Shaping a minibinder against a DUF1492 protein from Apilactobacillus xinyiensis

The starting design was a 65-residue minibinder that laid two helices against a mostly helical surface of its target, a DUF1492 domain-containing protein from Apilactobacillus xinyiensis. All structures and outcomes here came from computer predictions of the complex, not from measurements.

Target sequence: MELSAKIKADIQKYADKQGKQNTVLIIKNTMDELDLLLSDYLEDTHSKNLKKVKIIFKRYLQSLAIIKAGIPAVQNDGMITGKNKPNTEDDKMLRLMQARSYCKKVKKALNCIDNDYRVLLVDTYINKCKVEFVAIKLHYSRGTYFNRKNEAVSEFIKYFR

Starting design: MSERDKLKIIALLAVEIERAGATKPEYDLLIKWAVNAIVGAKQGDTASYDRNVDNLKRLLEEVRQ

Backbone model:
Amino acid sequence: MELSAKIKADIQKYADKQGKQNTVLIIKNTMDELDLLLSDYLEDTHSKNLKKVKIIFKRYLQSLAIIKAGIPAVQNDGMITGKNKPNTEDDKMLRLMQARSYCKKVKKALNCIDNDYRVLLVDTYINKCKVEFVAIKLHYSRGTYFNRKNEAVSEFIKYFR
Amino acid sequence: MSERDKLKIIALLAVEIERAGATKPEYDLLIKWAVNAIVGAKQGDTASYDRNVDNLKRLLEEVRQ
């Protein structure tokens, strides 16, 4: 996200038209600062979104494992295993229901975004393909892959409710 | 609120108003109030900054309608 060249030119033109030298100088010296501030904001937002999506797809894979095998997928947290809980059959049913619900939520969000974004996210986070493979498949340069990944992540989060 | 935070808010509002599809009169107001808000922020004139940012926020709401 950045200020368009048109907005920047028109801001400076308006300041010049006002005829106040202090205003002209302030605006001239501020333009580069505004672009830097927008660049910093966008980078912070992408970093937060990337962290969220990594967690979301990690849980998605764990939920798929629960559905397929009917057993807890995560043991290293110690809090998710059914072995430590009373009433094991009700716990298994609850985990299956939650896993199915979570997978539906992820699939719904994936179906709401553009197909190229969906392919990028699925191959990256579900199929765990290397960057080079996903980029070649989508006909992206390496740099374009990371830009499109940021876009895909942002679009996915909008629909992940 | 720091000067940096004030400038960031102005820049974000300007981008959002442009992206929302401001008409020519609305775009001219965007430019006017952005300049005034930047100057207010840089000069430590909190009243002028606040007034012009409130105008930009109101403009964004109208453009989105």

Binder helix 1 placed Leu7, Ala11 and Leu12 along a hydrophobic patch formed by target Leu34, Leu37, Leu38 and Tyr41. On helix 2, Ile31, Val35, Ile38 and Val39 covered a surface that included target Ile11, Tyr14, Ile26 and Ile27. Binder Glu18 hydrogen-bonded to target Ser4, and binder Tyr27 to target Lys6 and Asp10. Salt bridges joined binder Arg4 to target Asp40 and binder Lys42 to target Glu33.

Each candidate was made from the working design, meaning the best so far, and compared with it. Changes always refer to binder residues.

1. Leu7Tyr/Lys8Glu/Val15Ile/Glu18Gln ranked lower than the starting design and was dropped. Binder Leu7 had rested against target Thr30, Leu34 and Leu37, where a larger, more polar tyrosine may have fitted poorly. The candidate could not be placed reliably, so its new contacts were unknown.

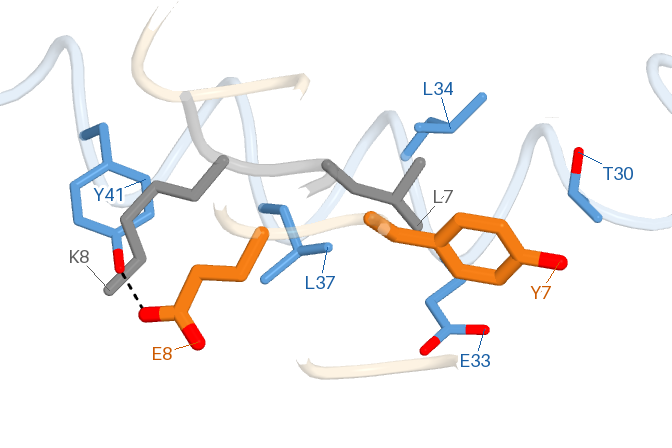
Leu7Tyr and Lys8Glu near target Thr30, Leu34, Leu37 and Tyr41, with old side chains in gray, new ones in orange and target residues in blue. The close-ups each come from a single predicted structure, whose polar contacts are dashed; the text counts only contacts that most of the models share.

2. Leu7Phe/Ala11Asp/Glu18Asn/Lys42Ser was predicted to bind far worse. Its position on the target was uncertain, but burying aspartate where alanine had met target Leu34 and Leu38 would probably be costly. Serine also could not replace lysine's salt bridge to target Glu33.

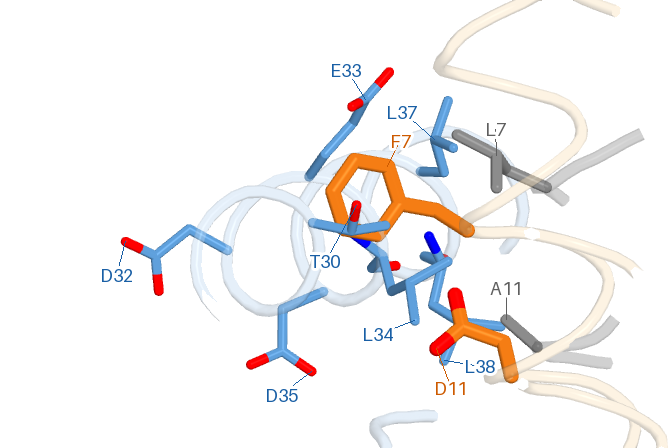
Leu7Phe and Ala11Asp overlaid on the earlier pose, beside target Leu34, Asp35, Leu37 and Leu38.

3. Glu16Phe/Leu30Met/Ile31Met/Ile38Ala ranked far lower, with no dependable bound arrangement. Binder Ile31 had lain against target Asp10, Ile11 and Tyr14, and binder Ile38 against target Ile27 and Thr30. Trimming the latter to alanine may have left a hollow, although the other changes could have contributed.

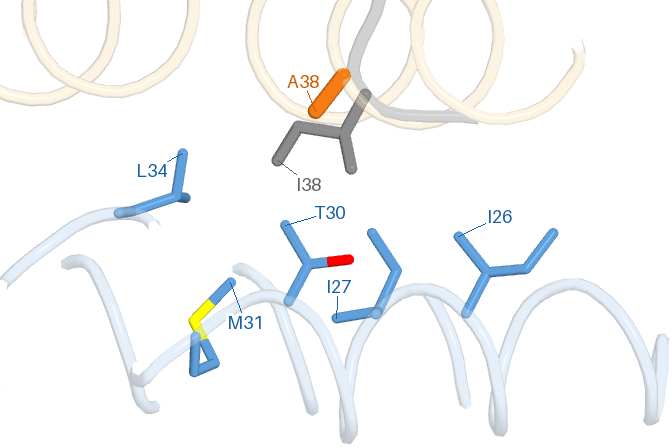
Ile38Ala superimposed on the earlier pose, with target Ile27, Thr30 and Leu34.

4. Lys8Arg/Val15Glu/Glu18Asp/Tyr27Ala was predicted to diminish binding greatly. It put a charge where valine had touched target Met1 and Leu3, shortened the side chain that reached target Ser4, and removed the tyrosine bonded to target Lys6 and Asp10. Any of these might have mattered, and the modelled complex was too uncertain to say which.

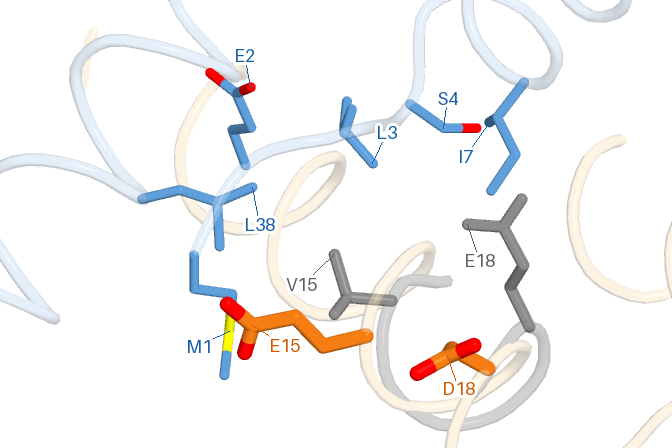
Val15Glu and Glu18Asp set onto the earlier pose, near target Met1, Leu3, Ser4 and Ile7.

5. With Ile31Tyr alone, the candidate ranked far lower. Isoleucine had fitted among target Asp10, Ile11 and Tyr14. No trustworthy placement emerged for tyrosine, whose long, rigid side chain was plausibly too much for that space.

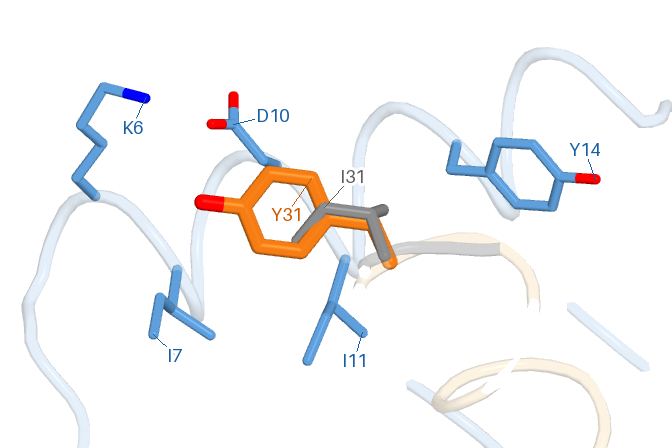
Ile31Tyr overlaid on the earlier pose, among target Ile7, Asp10, Ile11 and Tyr14.

6. Arg4Ile/Ala11Arg/Arg19Gln/Lys32Glu was predicted to bind worse, and how it sat was unresolved. It removed the salt-bridge partner of target Asp40 and put a long, charged side chain where alanine had faced target Leu34 and Leu38. That mismatch was a plausible cause, though it was not tested alone.

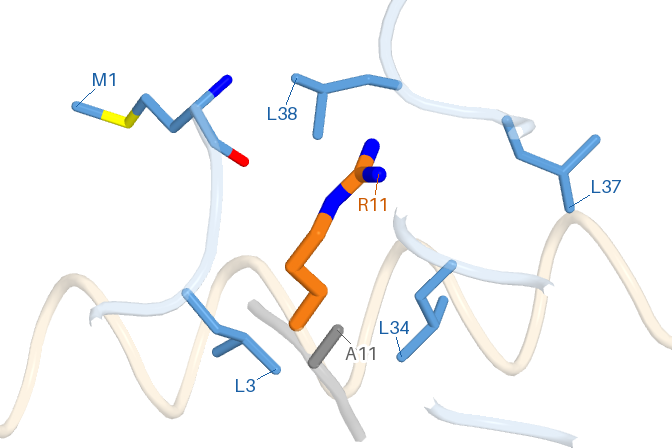
Ala11Arg with target Leu3, Leu34, Leu37 and Leu38.

7. Gly40Ala left the ranking essentially unchanged. Alanine generally suits a helix better than glycine, but neither made lasting contact with the target. The starting design remained the working design.

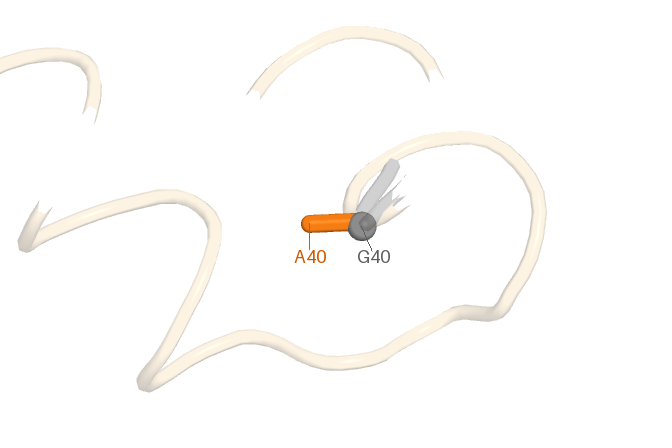
Gly40Ala, with no target residue near enough to draw.

8. Ala11Val was predicted to boost binding greatly and gave the new working design. Alanine had touched target Leu34 and Leu38, whereas valine met Leu37 and Leu38. Binder Val15 and Glu16 now reached target Tyr41, the latter through a hydrogen bond, while binder Arg4 lost its salt bridge and binder Leu7 left target Thr30 and Leu34. The gain may have reflected both added hydrophobic surface and a resettling of helix 1.

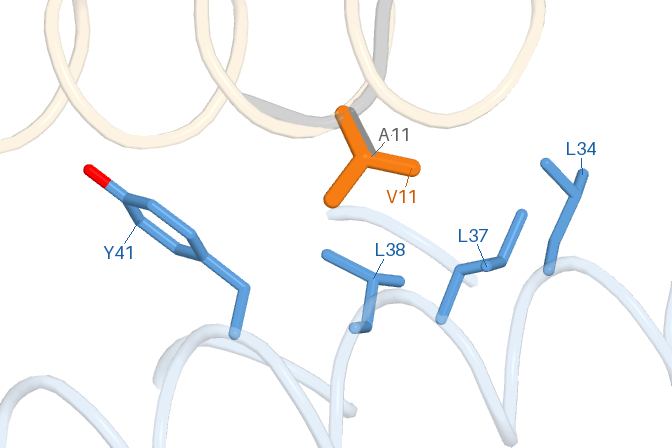
Ala11Val beside target Leu34, Leu37, Leu38 and Tyr41, with the old binder superimposed on the new pose.

9. Lys8Leu ranked about level with the working design and was not kept. Lysine had touched target Leu37, and leucine reached target Tyr41 as well. The salt bridge from binder Arg4 returned, but binder Val15 and Glu16 let go of target Tyr41, so gains and losses may have cancelled.

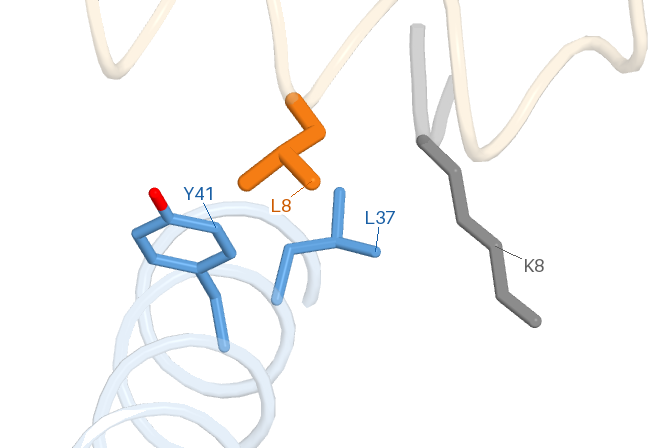
Lys8Leu next to target Leu37 and Tyr41.

10. Ala34Ile was predicted to bind worse. Isoleucine reached target Ile11, where alanine had made no regular contact. Elsewhere contacts were exchanged: binder Val11 moved from target Leu37 to Leu34, and binder Val15 lost target Tyr41. Extra bulk on helix 2 may have disturbed the seating of helix 1.

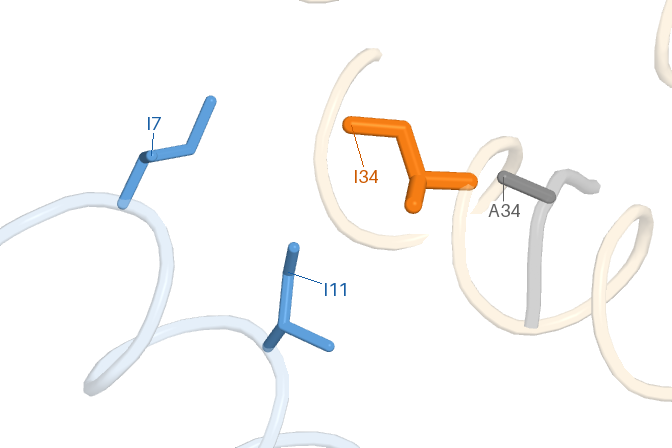
Ala34Ile with target Ile7 and Ile11.

11. Lys8Tyr made little difference to predicted binding and was set aside. The ring kept the contact with target Leu37 and added target Tyr41. Binder Arg4 regained its salt bridge, while binder Lys42 lost touch with target Thr30. Position 8 appeared to accept quite different side chains.

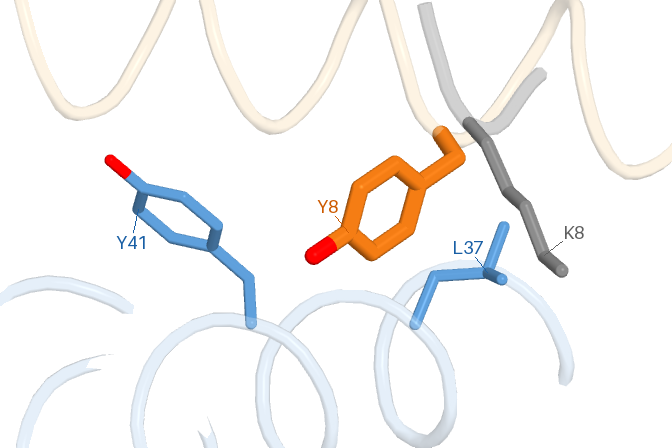
Lys8Tyr alongside target Leu37 and Tyr41.

12. Lys8Ile/Ala14Lys/Val15Trp/Lys42Leu ranked far lower and could not be positioned with any certainty. It introduced a charge near the hydrophobic target Ile7, put a large ring where valine had met target Tyr41, and removed the partner of target Glu33. Buried charge, crowding and the missing salt bridge were all possible causes.

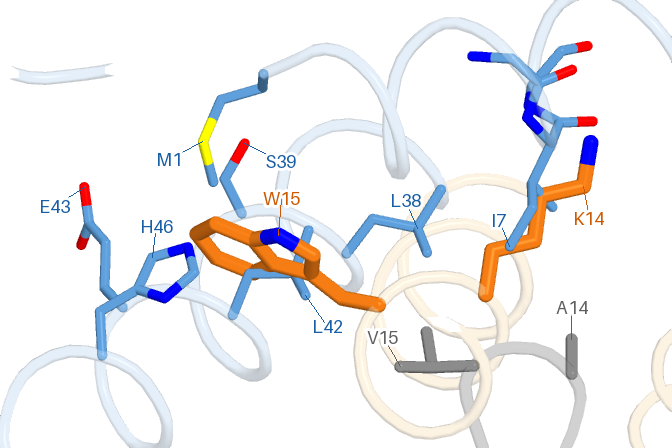
Val15Trp and Ala14Lys overlaid on the earlier pose, near target Met1, Ile7, Leu38 and Leu42.

13. Lys8Leu/Val11Ala/Ala14Ile/Gly40Ala was predicted to bind better, and the whole set passed into the working design. Binder Ala14 had only grazed target Ile7, whereas isoleucine lay against both target Leu3 and Ile7. Binder Leu8 spanned target Leu37 and Tyr41, and the restored Ala11 met target Leu34 and Leu38, though binder Val15 and Glu16 lost target Tyr41. Since Lys8Leu and Gly40Ala had each been neutral alone, hydrophobic filling at position 14 was an attractive explanation. That change was never isolated, however, so the credit belonged to the combination.

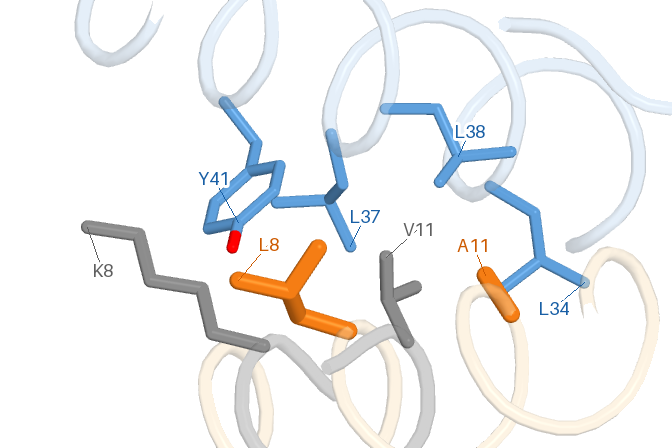
Val11Ala and Lys8Leu with target Leu34, Leu37, Leu38 and Tyr41.

14. Ala11His was predicted to diminish binding sharply. Histidine kept alanine's contacts with target Leu34 and Leu38, reached target Leu3 and hydrogen-bonded to target Asp35. Yet binder Leu7, Leu8 and Leu12 lost target Glu33, Leu37 and Tyr41, respectively. The polar ring may have wedged the helix away, at a cost its hydrogen bond could not repay.

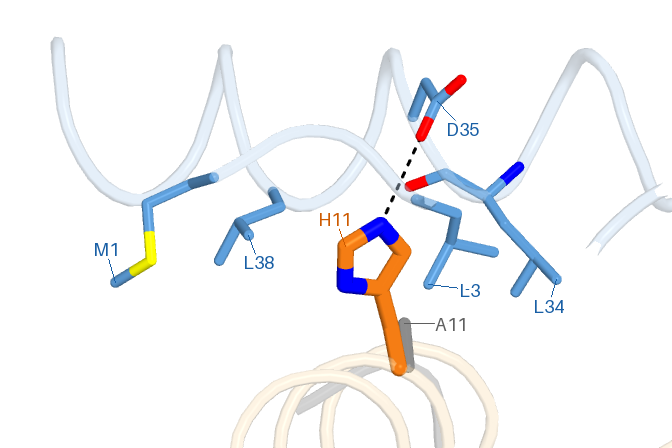
Ala11His among target Leu3, Leu34, Asp35 and Leu38.

15. Arg19Leu/Ile31Leu/Lys32Met/Gln43Trp ranked much the same and was not adopted. Binder Leu31 retained target Asp10, Ile11 and Tyr14, though not Ile7, suggesting that an aliphatic side chain of similar size could serve there. Methionine and tryptophan kept their predecessors' contacts with target Tyr14 and Ile26, respectively, and position 19 lost only a faint contact with target Met1.

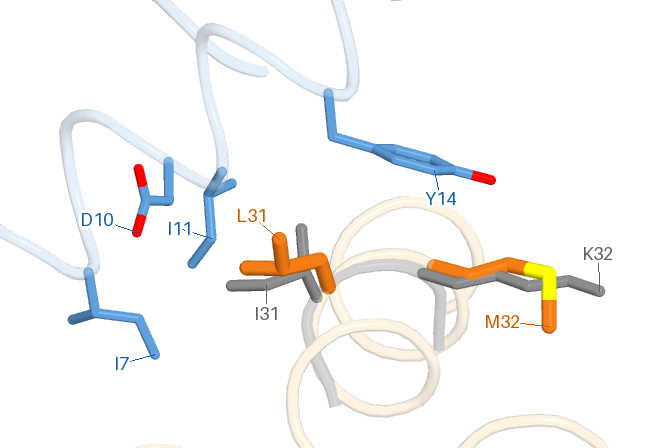
Ile31Leu and Lys32Met near target Ile7, Asp10, Ile11 and Tyr14.

16. The candidate carrying Ile14Gly/Glu18Val/Tyr27Asn/Val35Leu was predicted to bind far worse, and its placement was unreliable. Glycine removed the side chain covering target Leu3 and Ile7, while valine could not make glutamate's hydrogen bond to target Ser4. Leucine at position 35 might also have crowded target Ile11, Tyr14 and Ile27, but these effects could not be separated.

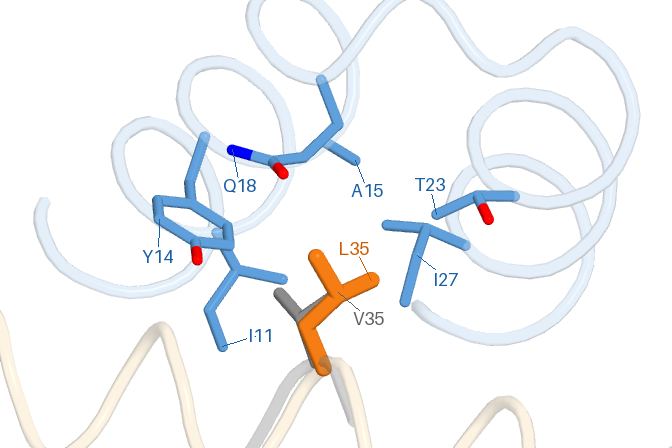
Val35Leu set onto the earlier pose, with target Ile11, Tyr14, Thr23 and Ile27.

17. Predicted binding held steady with Gln43Asn, which was not retained. Glutamine had rested on target Ile26, and the shorter asparagine only brushed target Asn22 and Ile26. The original contact therefore seemed to contribute little.

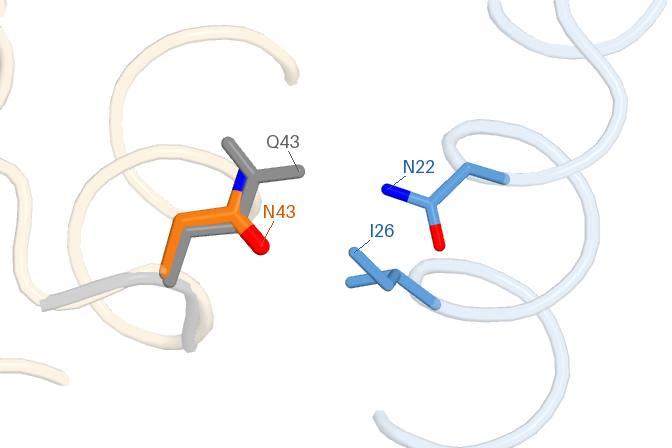
Gln43Asn beside target Asn22 and Ile26.

18. Arg4His ranked on a par with the working design, so arginine stayed. Both side chains touched target Leu37. The salt bridge to target Asp40 was already absent, which may explain why giving up arginine cost so little.

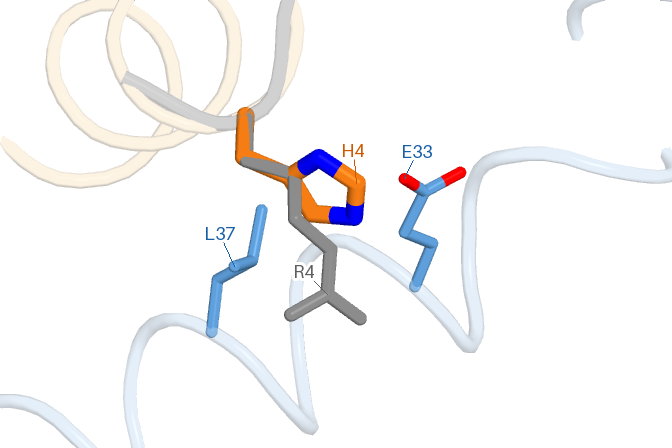
Arg4His with target Glu33 and Leu37.

19. Tyr27Met was predicted to bind about as well and was not carried forward. Methionine gave up the hydrogen bonds to target Lys6 and Asp10 and only skimmed target Ile7, which binder Glu18 and Leu30 also ceased to contact. The contacts did not explain why the ranking held.

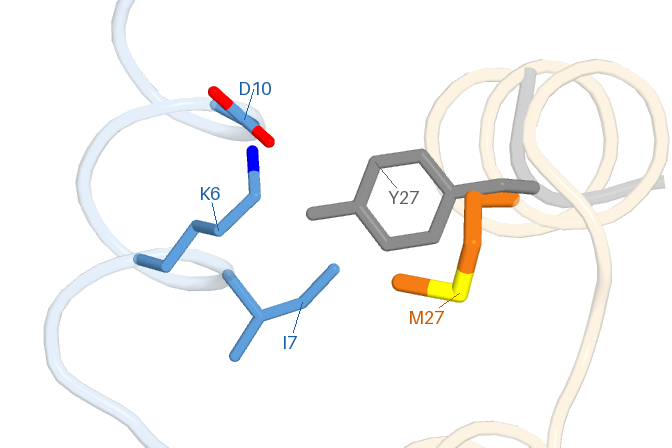
Tyr27Met near target Lys6, Ile7 and Asp10.

The best design overall was candidate 13, which ranked far higher than the start and had a confidently predicted interface. Its net changes were Lys8Leu/Ala14Ile/Gly40Ala, since position 11 had returned to alanine.

Final design: MSERDKLLIIALLIVEIERAGATKPEYDLLIKWAVNAIVAAKQGDTASYDRNVDNLKRLLEEVRQ

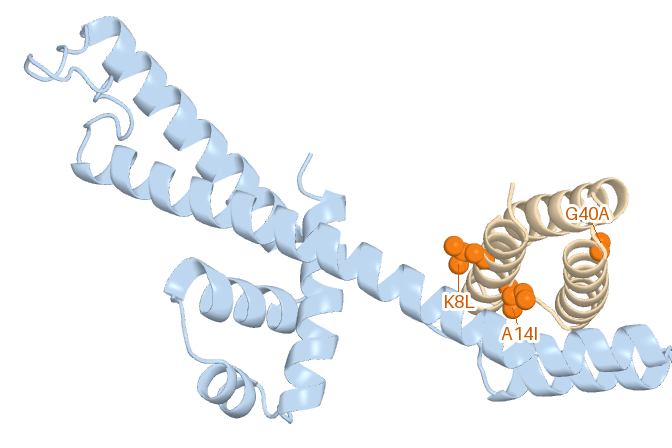
The whole final complex, with the target in pale blue, the binder in pale orange and the side chains of Lys8Leu/Ala14Ile/Gly40Ala as orange spheres.

Against this target, the predictions favored a closely fitted, largely aliphatic face across both binder helices. On helix 1, that meant leucines at 7 and 12 along the target's Leu34, Leu37 and Leu38 patch, with a small nonpolar residue at 11. Valine helped greatly there in the starting design, while alanine served in the best combination, alongside an isoleucine at 14 that covered target Leu3 and Ile7. On helix 2, isoleucine or leucine suited position 31, and binder Val35, Ile38 and Val39 gathered around target Ile27.

The best design also kept binder Glu18 and Lys42 as polar partners for target Ser4 and Glu33, although neither was tested alone. Binder positions 4, 8, 19, 27, 32, 40 and 43 each accepted at least one substitution with little predicted effect.

The clearest things to avoid were histidine at 11, tyrosine at 31 and isoleucine at 34, each of which ranked lower on its own. Charges at 11, 14 or 15, and very small replacements for isoleucine at 14 or 38, appeared only in lower-ranked combinations, so the case against them was less direct. Overall, the predictions favored side chains that fitted the hydrophobic surface over those that merely added contacts.